Fitting a minibinder to a sheet on a DUF4747 protein

A beta sheet offers a binder a broad face on which oily and polar side chains sit close together. The chemical problem is to cover the oily ones without stranding charges or hydrogen-bonding groups away from water. Here the sheet belongs to a DUF4747 family protein from Acinetobacter, and the binder has 81 residues. Every complex is a computed model, and every outcome is a prediction drawn from it rather than a measurement.

Target sequence: MKNEKFLEKQGTYTYTGYNLTIHPHKTPEVYIDFFEFILKEKFFLSTGFRTYHLALHDLNYLDINNKLTGLYGSLVRYENLLPSQFIDLNTGKTPEDLKLNIASNIKYKPTFFHFIFFPENHKIIFELENERSTISYNVVLQFFKKILDSDKFKVKFTSGEVHT

Starting binder: LTEEEKEEIREILQAAFVFLIRNGGKQTVVRLPLVKGRSEEDQRAYVERAVAELQDQYGVRFTPRFERDGDDLVLVVEKSA

Co-folded model of the target and the binder:
Amino acid sequence: MKNEKFLEKQGTYTYTGYNLTIHPHKTPEVYIDFFEFILKEKFFLSTGFRTYHLALHDLNYLDINNKLTGLYGSLVRYENLLPSQFIDLNTGKTPEDLKLNIASNIKYKPTFFHFIFFPENHKIIFELENERSTISYNVVLQFFKKILDSDKFKVKFTSGEVHT
Amino acid sequence: LTEEEKEEIREILQAAFVFLIRNGGKQTVVRLPLVKGRSEEDQRAYVERAVAELQDQYGVRFTPRFERDGDDLVLVVEKSA
């Protein structure tokens, strides 16, 4: 029992898969272009009453000499750094007149959720749970749906679908 | 196991290896649905072979352990010393 509870809490739960299809496509290389496009265009999704944001953090290849072997990376969930996330221990309240002099590209509380994508099978496998955090499969699905619905995507690609 | 069933299992295992390595953790838990119409023993045997091949691919040592949970074969993958 102790070991079973330990394993469940400390393990990565890894077998939630998605199918991603881009139309029309004649070769699997379109999926390489798609993920590189996501990273280049810096797409993000806001959730949780806009408290949380999700973006593609990095993109790597299982075999640099044959990118169709597989690609992997992480989604980063982060927050904007806001005065409301601070407390004045003398008053027990949010600090009055707190001014943050941090560049707008600096984000708060990053959590990473790993994925791997197999271009020839159109399958994305996501880490939805790790030792510190969970993310719902629907939030990940909505991230890709937002990209597929965007004008930038439609200009460069024709159409696409994502589902479980 | 069909070639398609084998490939799906290998993809899940490959994801687990990549995720474990990138997380820097000591272990991870992988849930593999039991393939309908196949014996648990046959699926375990294939998983053990696939793990061995993936260890060679990534140059690391992992020791699989198996547990049964309903219709799932639960695999614990641990980094070996």

Each variant is made from and compared with the incumbent, the best design so far. Edited residues belong to the binder, and the residues they touch belong to the target.

The first variant, p.Glu8Asp/p.Ala15Asn, alters the binder's first helix, where Glu8 forms a salt bridge with Lys123 and Ala15 rests on Ile125. The modelled interaction gets much weaker, and no reliable pose emerges. A shortened acid or a polar amide against isoleucine could be responsible.

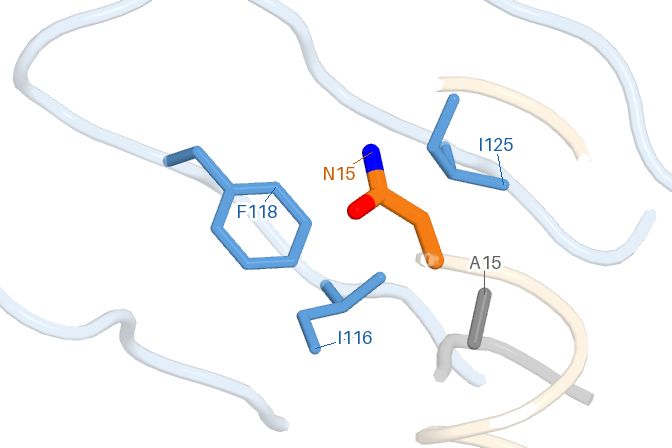
Close-up of p.Ala15Asn near Ile116, Phe118 and Ile125, with the old side chain gray, the new one orange and target residues blue. The close-ups each come from a single predicted structure, whose polar contacts are dashed; the description keeps to bonds found in a majority of the models.

In p.Arg22Ser/p.Asp72Tyr, the arginine being replaced pairs with Asp58, lies against Tyr72 and hydrogen-bonds to His114, while the binder's Asp72 has no steady partner. The result is a far weaker modelled interaction, without a trustworthy pose. Serine's short reach is a plausible cause.

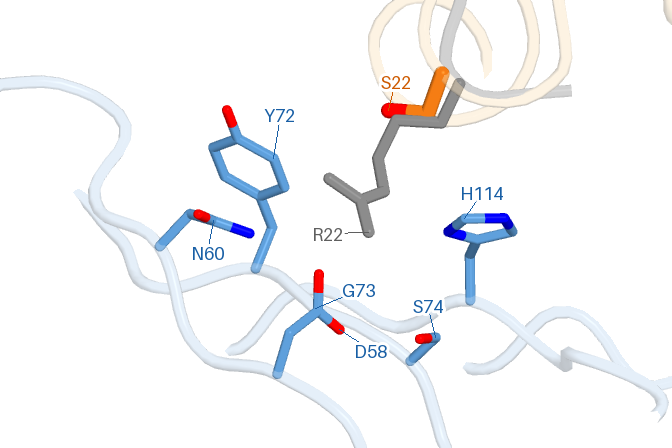
The p.Arg22Ser edit beside Asp58, Tyr72 and His114.

Next, p.Gln14Leu/p.Val30Asn changes a glutamine that grazes Leu62, Ile116 and Phe118, and a strand valine with no lasting contact. The modelled interaction holds about level. Leu14 settles against Leu62 and Phe118, but the pose shifts and binder Arg22 loses its hydrogen bond to His114, perhaps cancelling the gain.

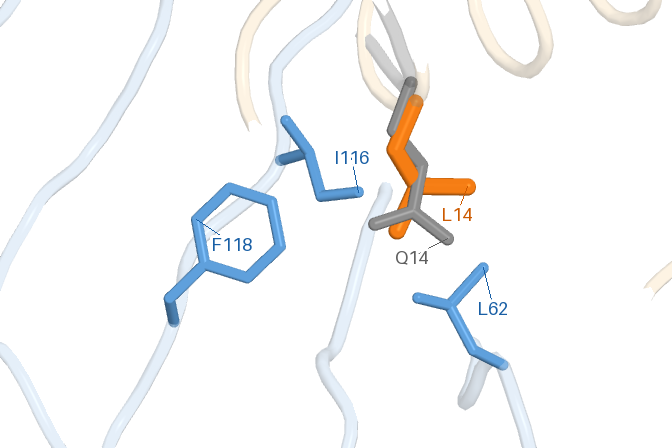
The p.Gln14Leu edit near Leu62, Ile116 and Phe118.

The single edit p.Gln14Met replaces the same lightly touching glutamine. Again the modelled interaction hardly changes. Methionine lies against Leu62, Ile116 and Phe118, so extra hydrophobic contact here seems to earn little.

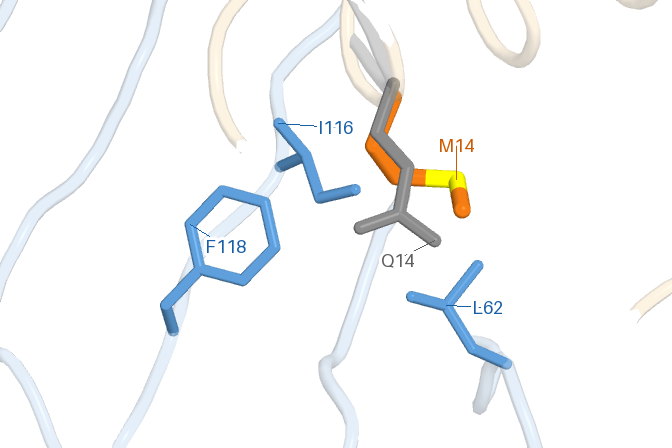
The p.Gln14Met edit with Leu62, Ile116 and Phe118.

With p.Ala15Tyr/p.Val29Ile, the residues touching Ile125 and Leu7, respectively, both grow. The modelled interaction weakens sharply, leaving no dependable pose. A ring probably cannot fit where alanine's methyl meets the sheet, though the edits are not tested apart.

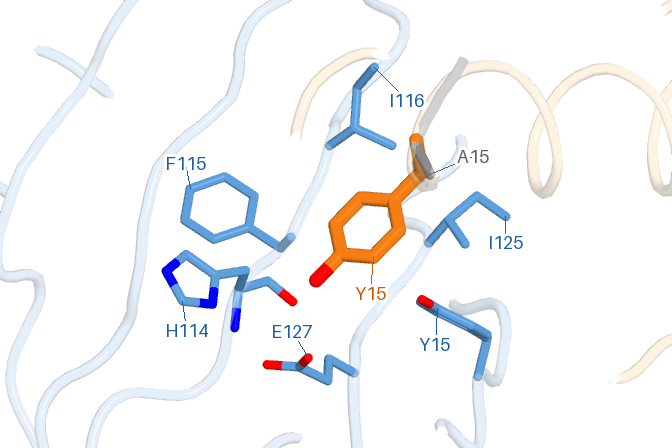
The p.Ala15Tyr edit among target Tyr15, Ile116 and Ile125.

The variant p.Gln14Glu/p.Asn23Tyr revisits the grazing glutamine and replaces an asparagine hydrogen-bonded to His114 and Glu127. The modelled interaction gets stronger, making this the incumbent. In a shifted pose, Glu14 touches Phe118, while Tyr23 hydrogen-bonds to Asp58 and Asn60 and covers Tyr72, Gly73 and His114. Binder Arg22 gives up its salt bridge. Tyrosine's ring and hydroxyl appear well suited to this mixed patch, although Glu14 may contribute.

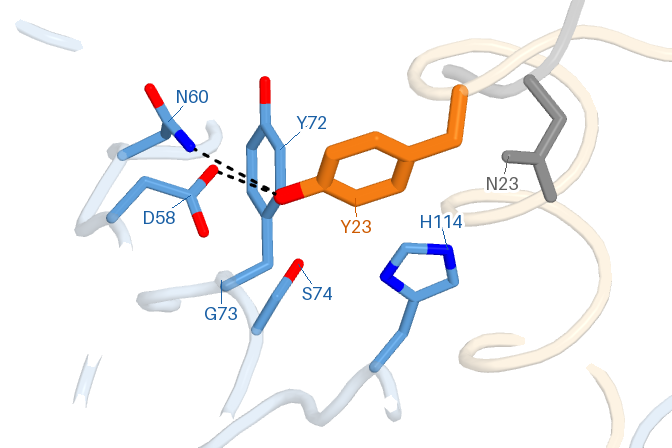
The p.Asn23Tyr edit near Asp58, Asn60, Tyr72 and His114, with the old binder laid onto the new pose.

Then p.Tyr23Gln/p.Glu67Ser exchanges that tyrosine, along with a glutamate that brushes Leu7. A weaker modelled interaction follows. Gln23 touches only His114, and the lost bonds to Asp58 and Asn60 are a likely cost.

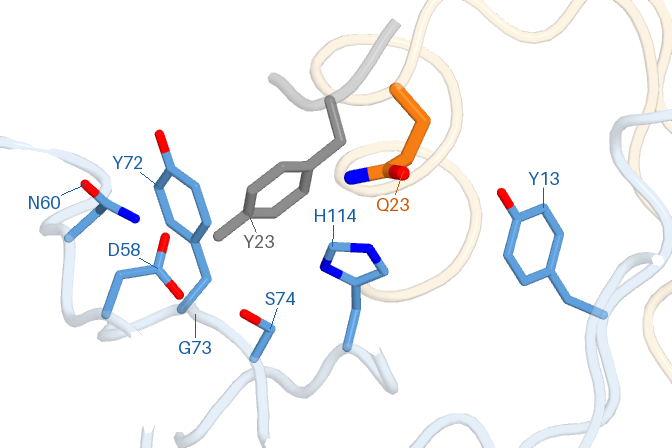
The p.Tyr23Gln edit beside Asp58, Asn60 and His114.

Two arginines change in p.Arg22Tyr/p.Arg31Tyr. Arg22 now rests on and hydrogen-bonds to Tyr72, while Arg31 touches Thr12 and pairs backbones with Tyr13. The modelled interaction gets weaker. Tyr22 keeps the packing without the bond, and Tyr31 only skims its partners, suggesting that the rigid rings preserve polar contacts poorly.

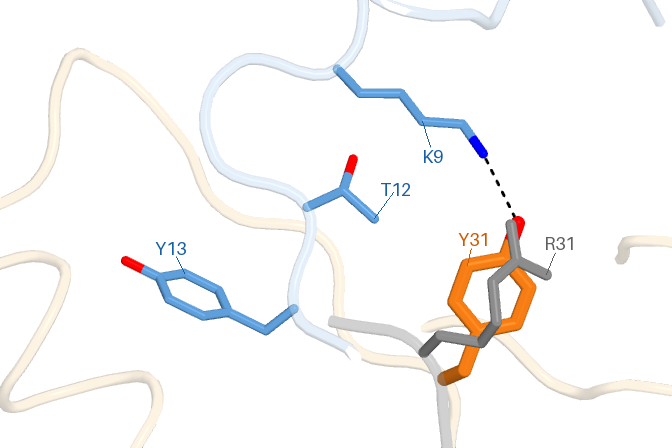
The p.Arg31Tyr edit near target Lys9, Thr12 and Tyr13.

In p.Glu14Tyr/p.Phe19Val, the glutamate on Phe118 changes together with a phenylalanine nestled among Tyr15, His114, Phe115 and Ile116. The modelled interaction becomes far weaker, with no credible pose. Valine probably leaves much of the ring's space empty, and Tyr14 may add crowding.

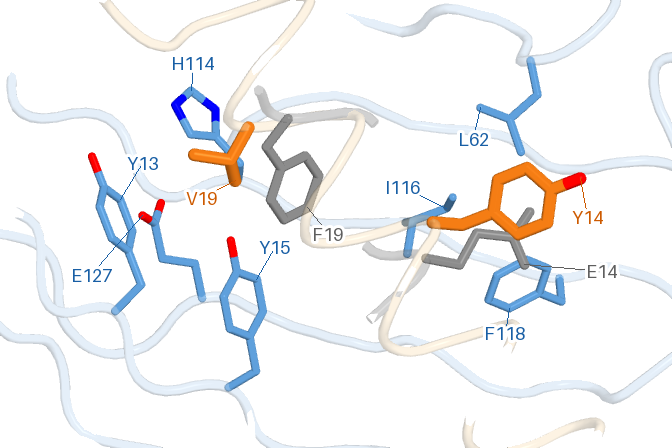
The p.Glu14Tyr/p.Phe19Val edits with target Tyr15, His114, Ile116 and Phe118.

The pair p.Glu7Gln/p.Glu11Gln neutralizes two helix residues hydrogen-bonded to Asn121. Glu11 also touches Phe118 and Ile125 and forms a salt bridge with Lys123. The modelled interaction strengthens, and both edits join the incumbent. Both glutamines keep their bonds to Asn121, and binder Ile12 reaches Ile125. The salt bridge goes, but neutral amides may be cheaper to bury beside Phe118 and more comfortable near the target's Glu120.

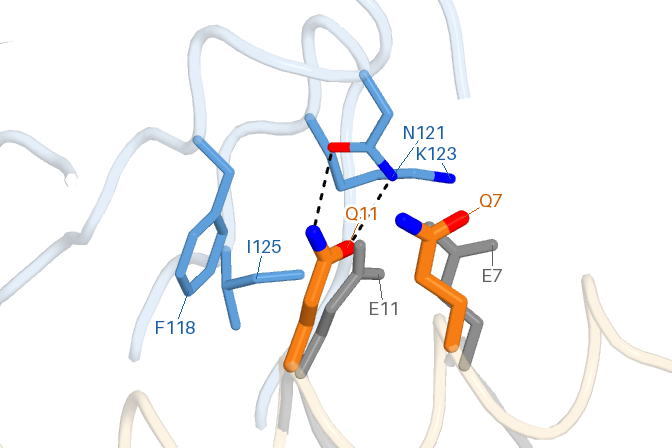
The p.Glu7Gln/p.Glu11Gln edits near Phe118, Asn121 and Lys123.

With p.Ala15Val/p.Phe19Ile, branched side chains replace the alanine on Ile125 and the phenylalanine spanning Tyr15, His114, Phe115, Ile116 and now Glu127. This weakens the modelled interaction. Val15 adds contacts, but Ile19 keeps only Tyr15 and His114, apparently a poor substitute for a broad, flat ring.

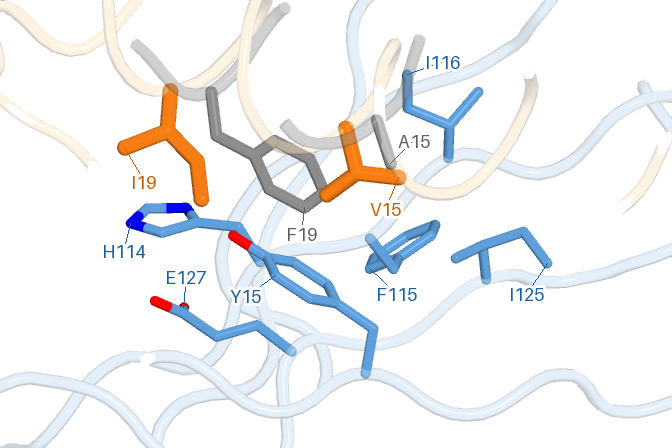
The p.Ala15Val/p.Phe19Ile edits among target Tyr15, His114, Ile116 and Ile125.

Next, p.Val18Ile/p.Thr28Pro alters a helix valine seated on Leu62, Tyr72 and Ile116, and a strand threonine hydrogen-bonded to Tyr15. The modelled interaction comes out weaker. Ile18 loses Ile116 despite being larger, and Pro28 touches Tyr13 but drops the hydrogen bond. Either could explain the decline.

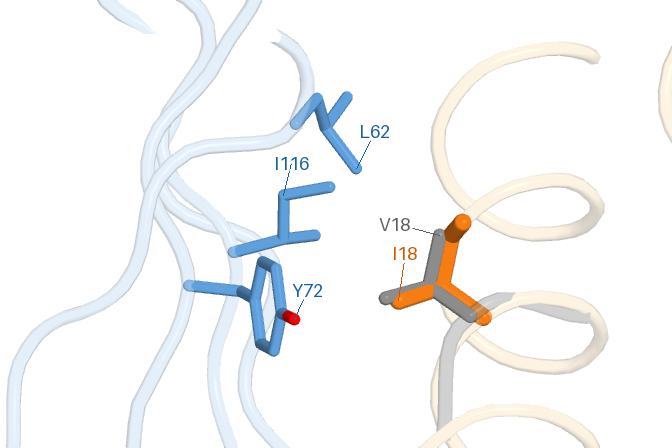
The p.Val18Ile edit with Leu62, Tyr72 and Ile116.

The variant p.Phe19Tyr/p.Val30Tyr adds a hydroxyl to the widely packed phenylalanine and enlarges a valine that now touches Tyr15. Here the modelled interaction weakens. Tyr30 keeps its partner, while Tyr19 hydrogen-bonds to Tyr13 but retains only His114 among its former neighbours, as though displaced.

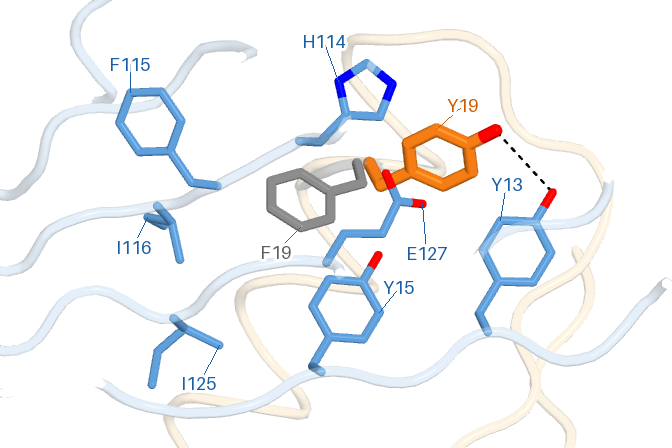
The p.Phe19Tyr edit near target Tyr13, Tyr15 and His114.

On its own, p.Phe19Tyr tests the same ring, with its contacts from Tyr15 across to Glu127. The modelled interaction again gets weaker. Tyr19 touches only His114, and binder Thr28 loses its bond to Tyr15. One hydroxyl is enough to do harm, probably because the site has no room for it.

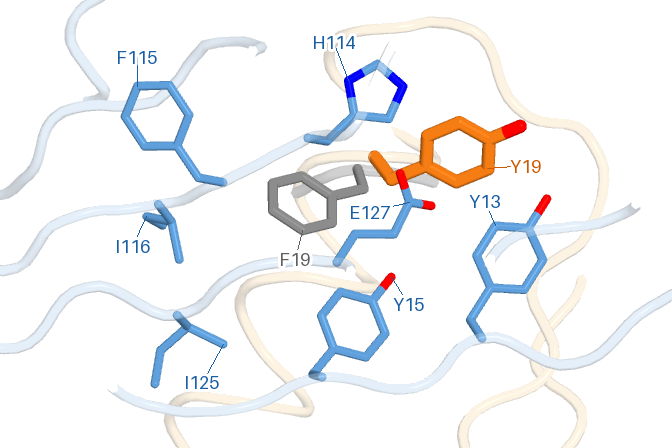
The lone p.Phe19Tyr edit with target Tyr15, His114, Ile116 and Glu127.

In p.Gln11Phe/p.Tyr23Asn, the outgoing glutamine touches Phe118 and bonds to Asn121, and the outgoing tyrosine bonds to Asp58 and Asn60. A much weaker modelled interaction results. Phe11 packs broadly but forfeits its hydrogen bond, and Asn23 scarcely reaches His114. Losing polar anchors at both ends of the site likely outweighs the added packing.

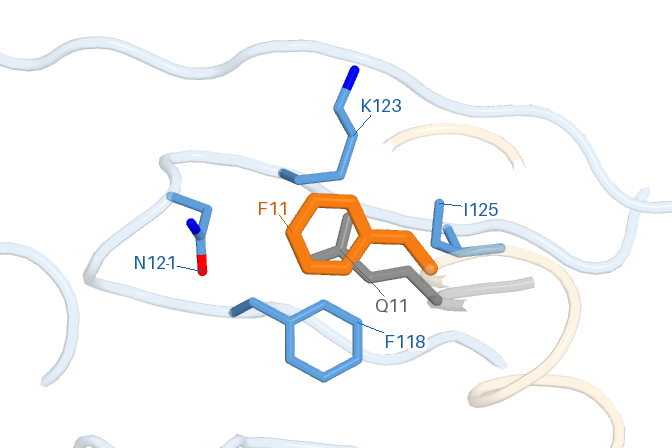
The p.Gln11Phe edit near Phe118, Asn121, Lys123 and Ile125.

The edit p.Thr28Arg replaces the strand threonine bonded to Tyr15. The modelled interaction gets stronger, and the variant becomes the incumbent. Arg28 lies along Tyr13 and forms a salt bridge with Glu127. Its length and positive charge seem to suit an aromatic ring with an acid nearby.

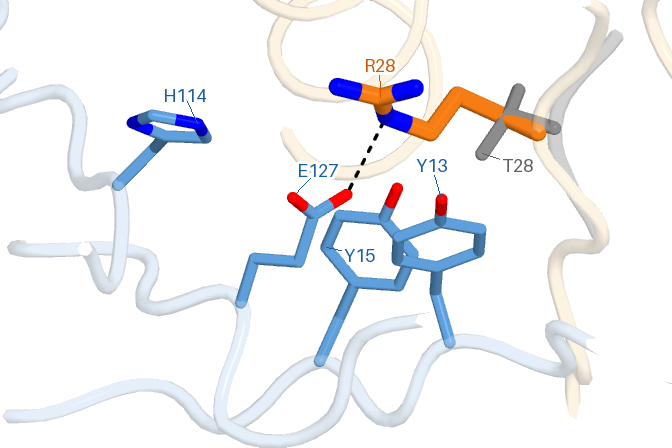
The p.Thr28Arg edit beside target Tyr13, Tyr15 and Glu127.

With p.Ile12Tyr/p.Glu53Arg, an isoleucine on Tyr15 and Ile125 changes alongside a second-helix glutamate with no steady contact. The modelled interaction stays about the same. Tyr12 keeps both partners and bonds to the backbone of Gly17, while Arg53 finds none. The contacts do not explain why the extra bond brings no benefit.

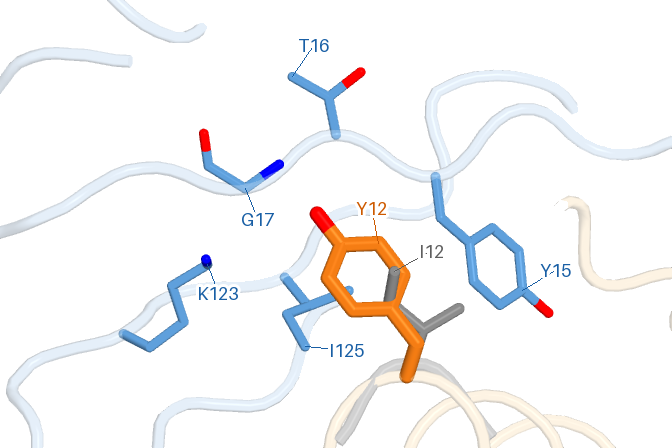
The p.Ile12Tyr edit near target Tyr15, Gly17 and Ile125.

The variant p.Tyr23Gln/p.Val29Phe replaces the tyrosine bonded to Asp58 and Asn60 and a valine whose backbone pairs with Tyr13. The modelled interaction weakens. Phe29 preserves that pairing and reaches Lys9 and Gln10, but Gln23 lacks both of the tyrosine's hydrogen bonds, again the likely cost.

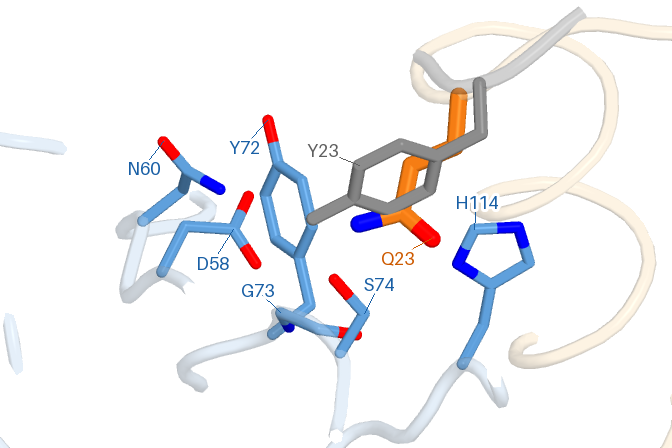
The p.Tyr23Gln edit with Asp58, Asn60, Tyr72 and His114.

The best design overall carries p.Glu7Gln/p.Glu11Gln/p.Gln14Glu/p.Asn23Tyr/p.Thr28Arg. Its modelled interaction is far stronger than the starting binder's, and its interface is predicted with confidence.

Final binder: LTEEEKQEIRQILEAAFVFLIRYGGKQRVVRLPLVKGRSEEDQRAYVERAVAELQDQYGVRFTPRFERDGDDLVLVVEKSA

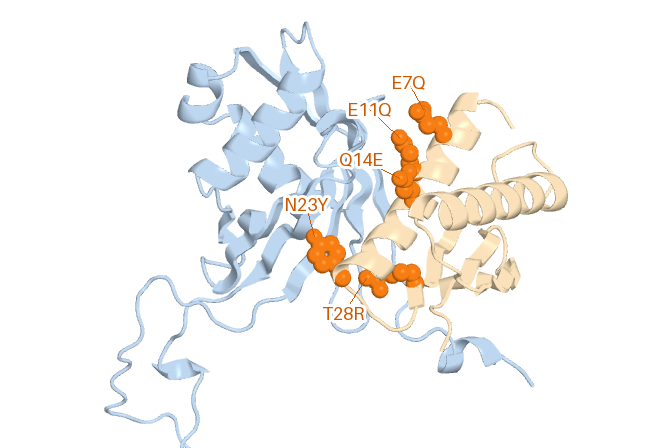
The whole final complex, with the target pale blue, the binder pale orange and side chains that differ from the start as orange spheres.

For this target, the predictions favor a helix with a hydrophobic middle and polar anchors at either end. The middle wants phenylalanine at binder position 19, against His114 and Ile116, with compact Ala15 and Val18 alongside. At one end, neutral glutamines at 7 and 11 bond to Asn121. At the other, Tyr23 reaches Asp58 and Asn60, and Arg22 holds Tyr72. On the binder's strand, Arg28 pairs with Glu127 and Val29 bonds to the backbone of Tyr13. Positions 12 and 14 tolerate some variety.

The clearest edit to avoid is tyrosine at 19. On the evidence of paired edits, the predictions also disfavor smaller aliphatic residues at 19, anything larger than alanine at 15, and amides in place of the tyrosine at 23.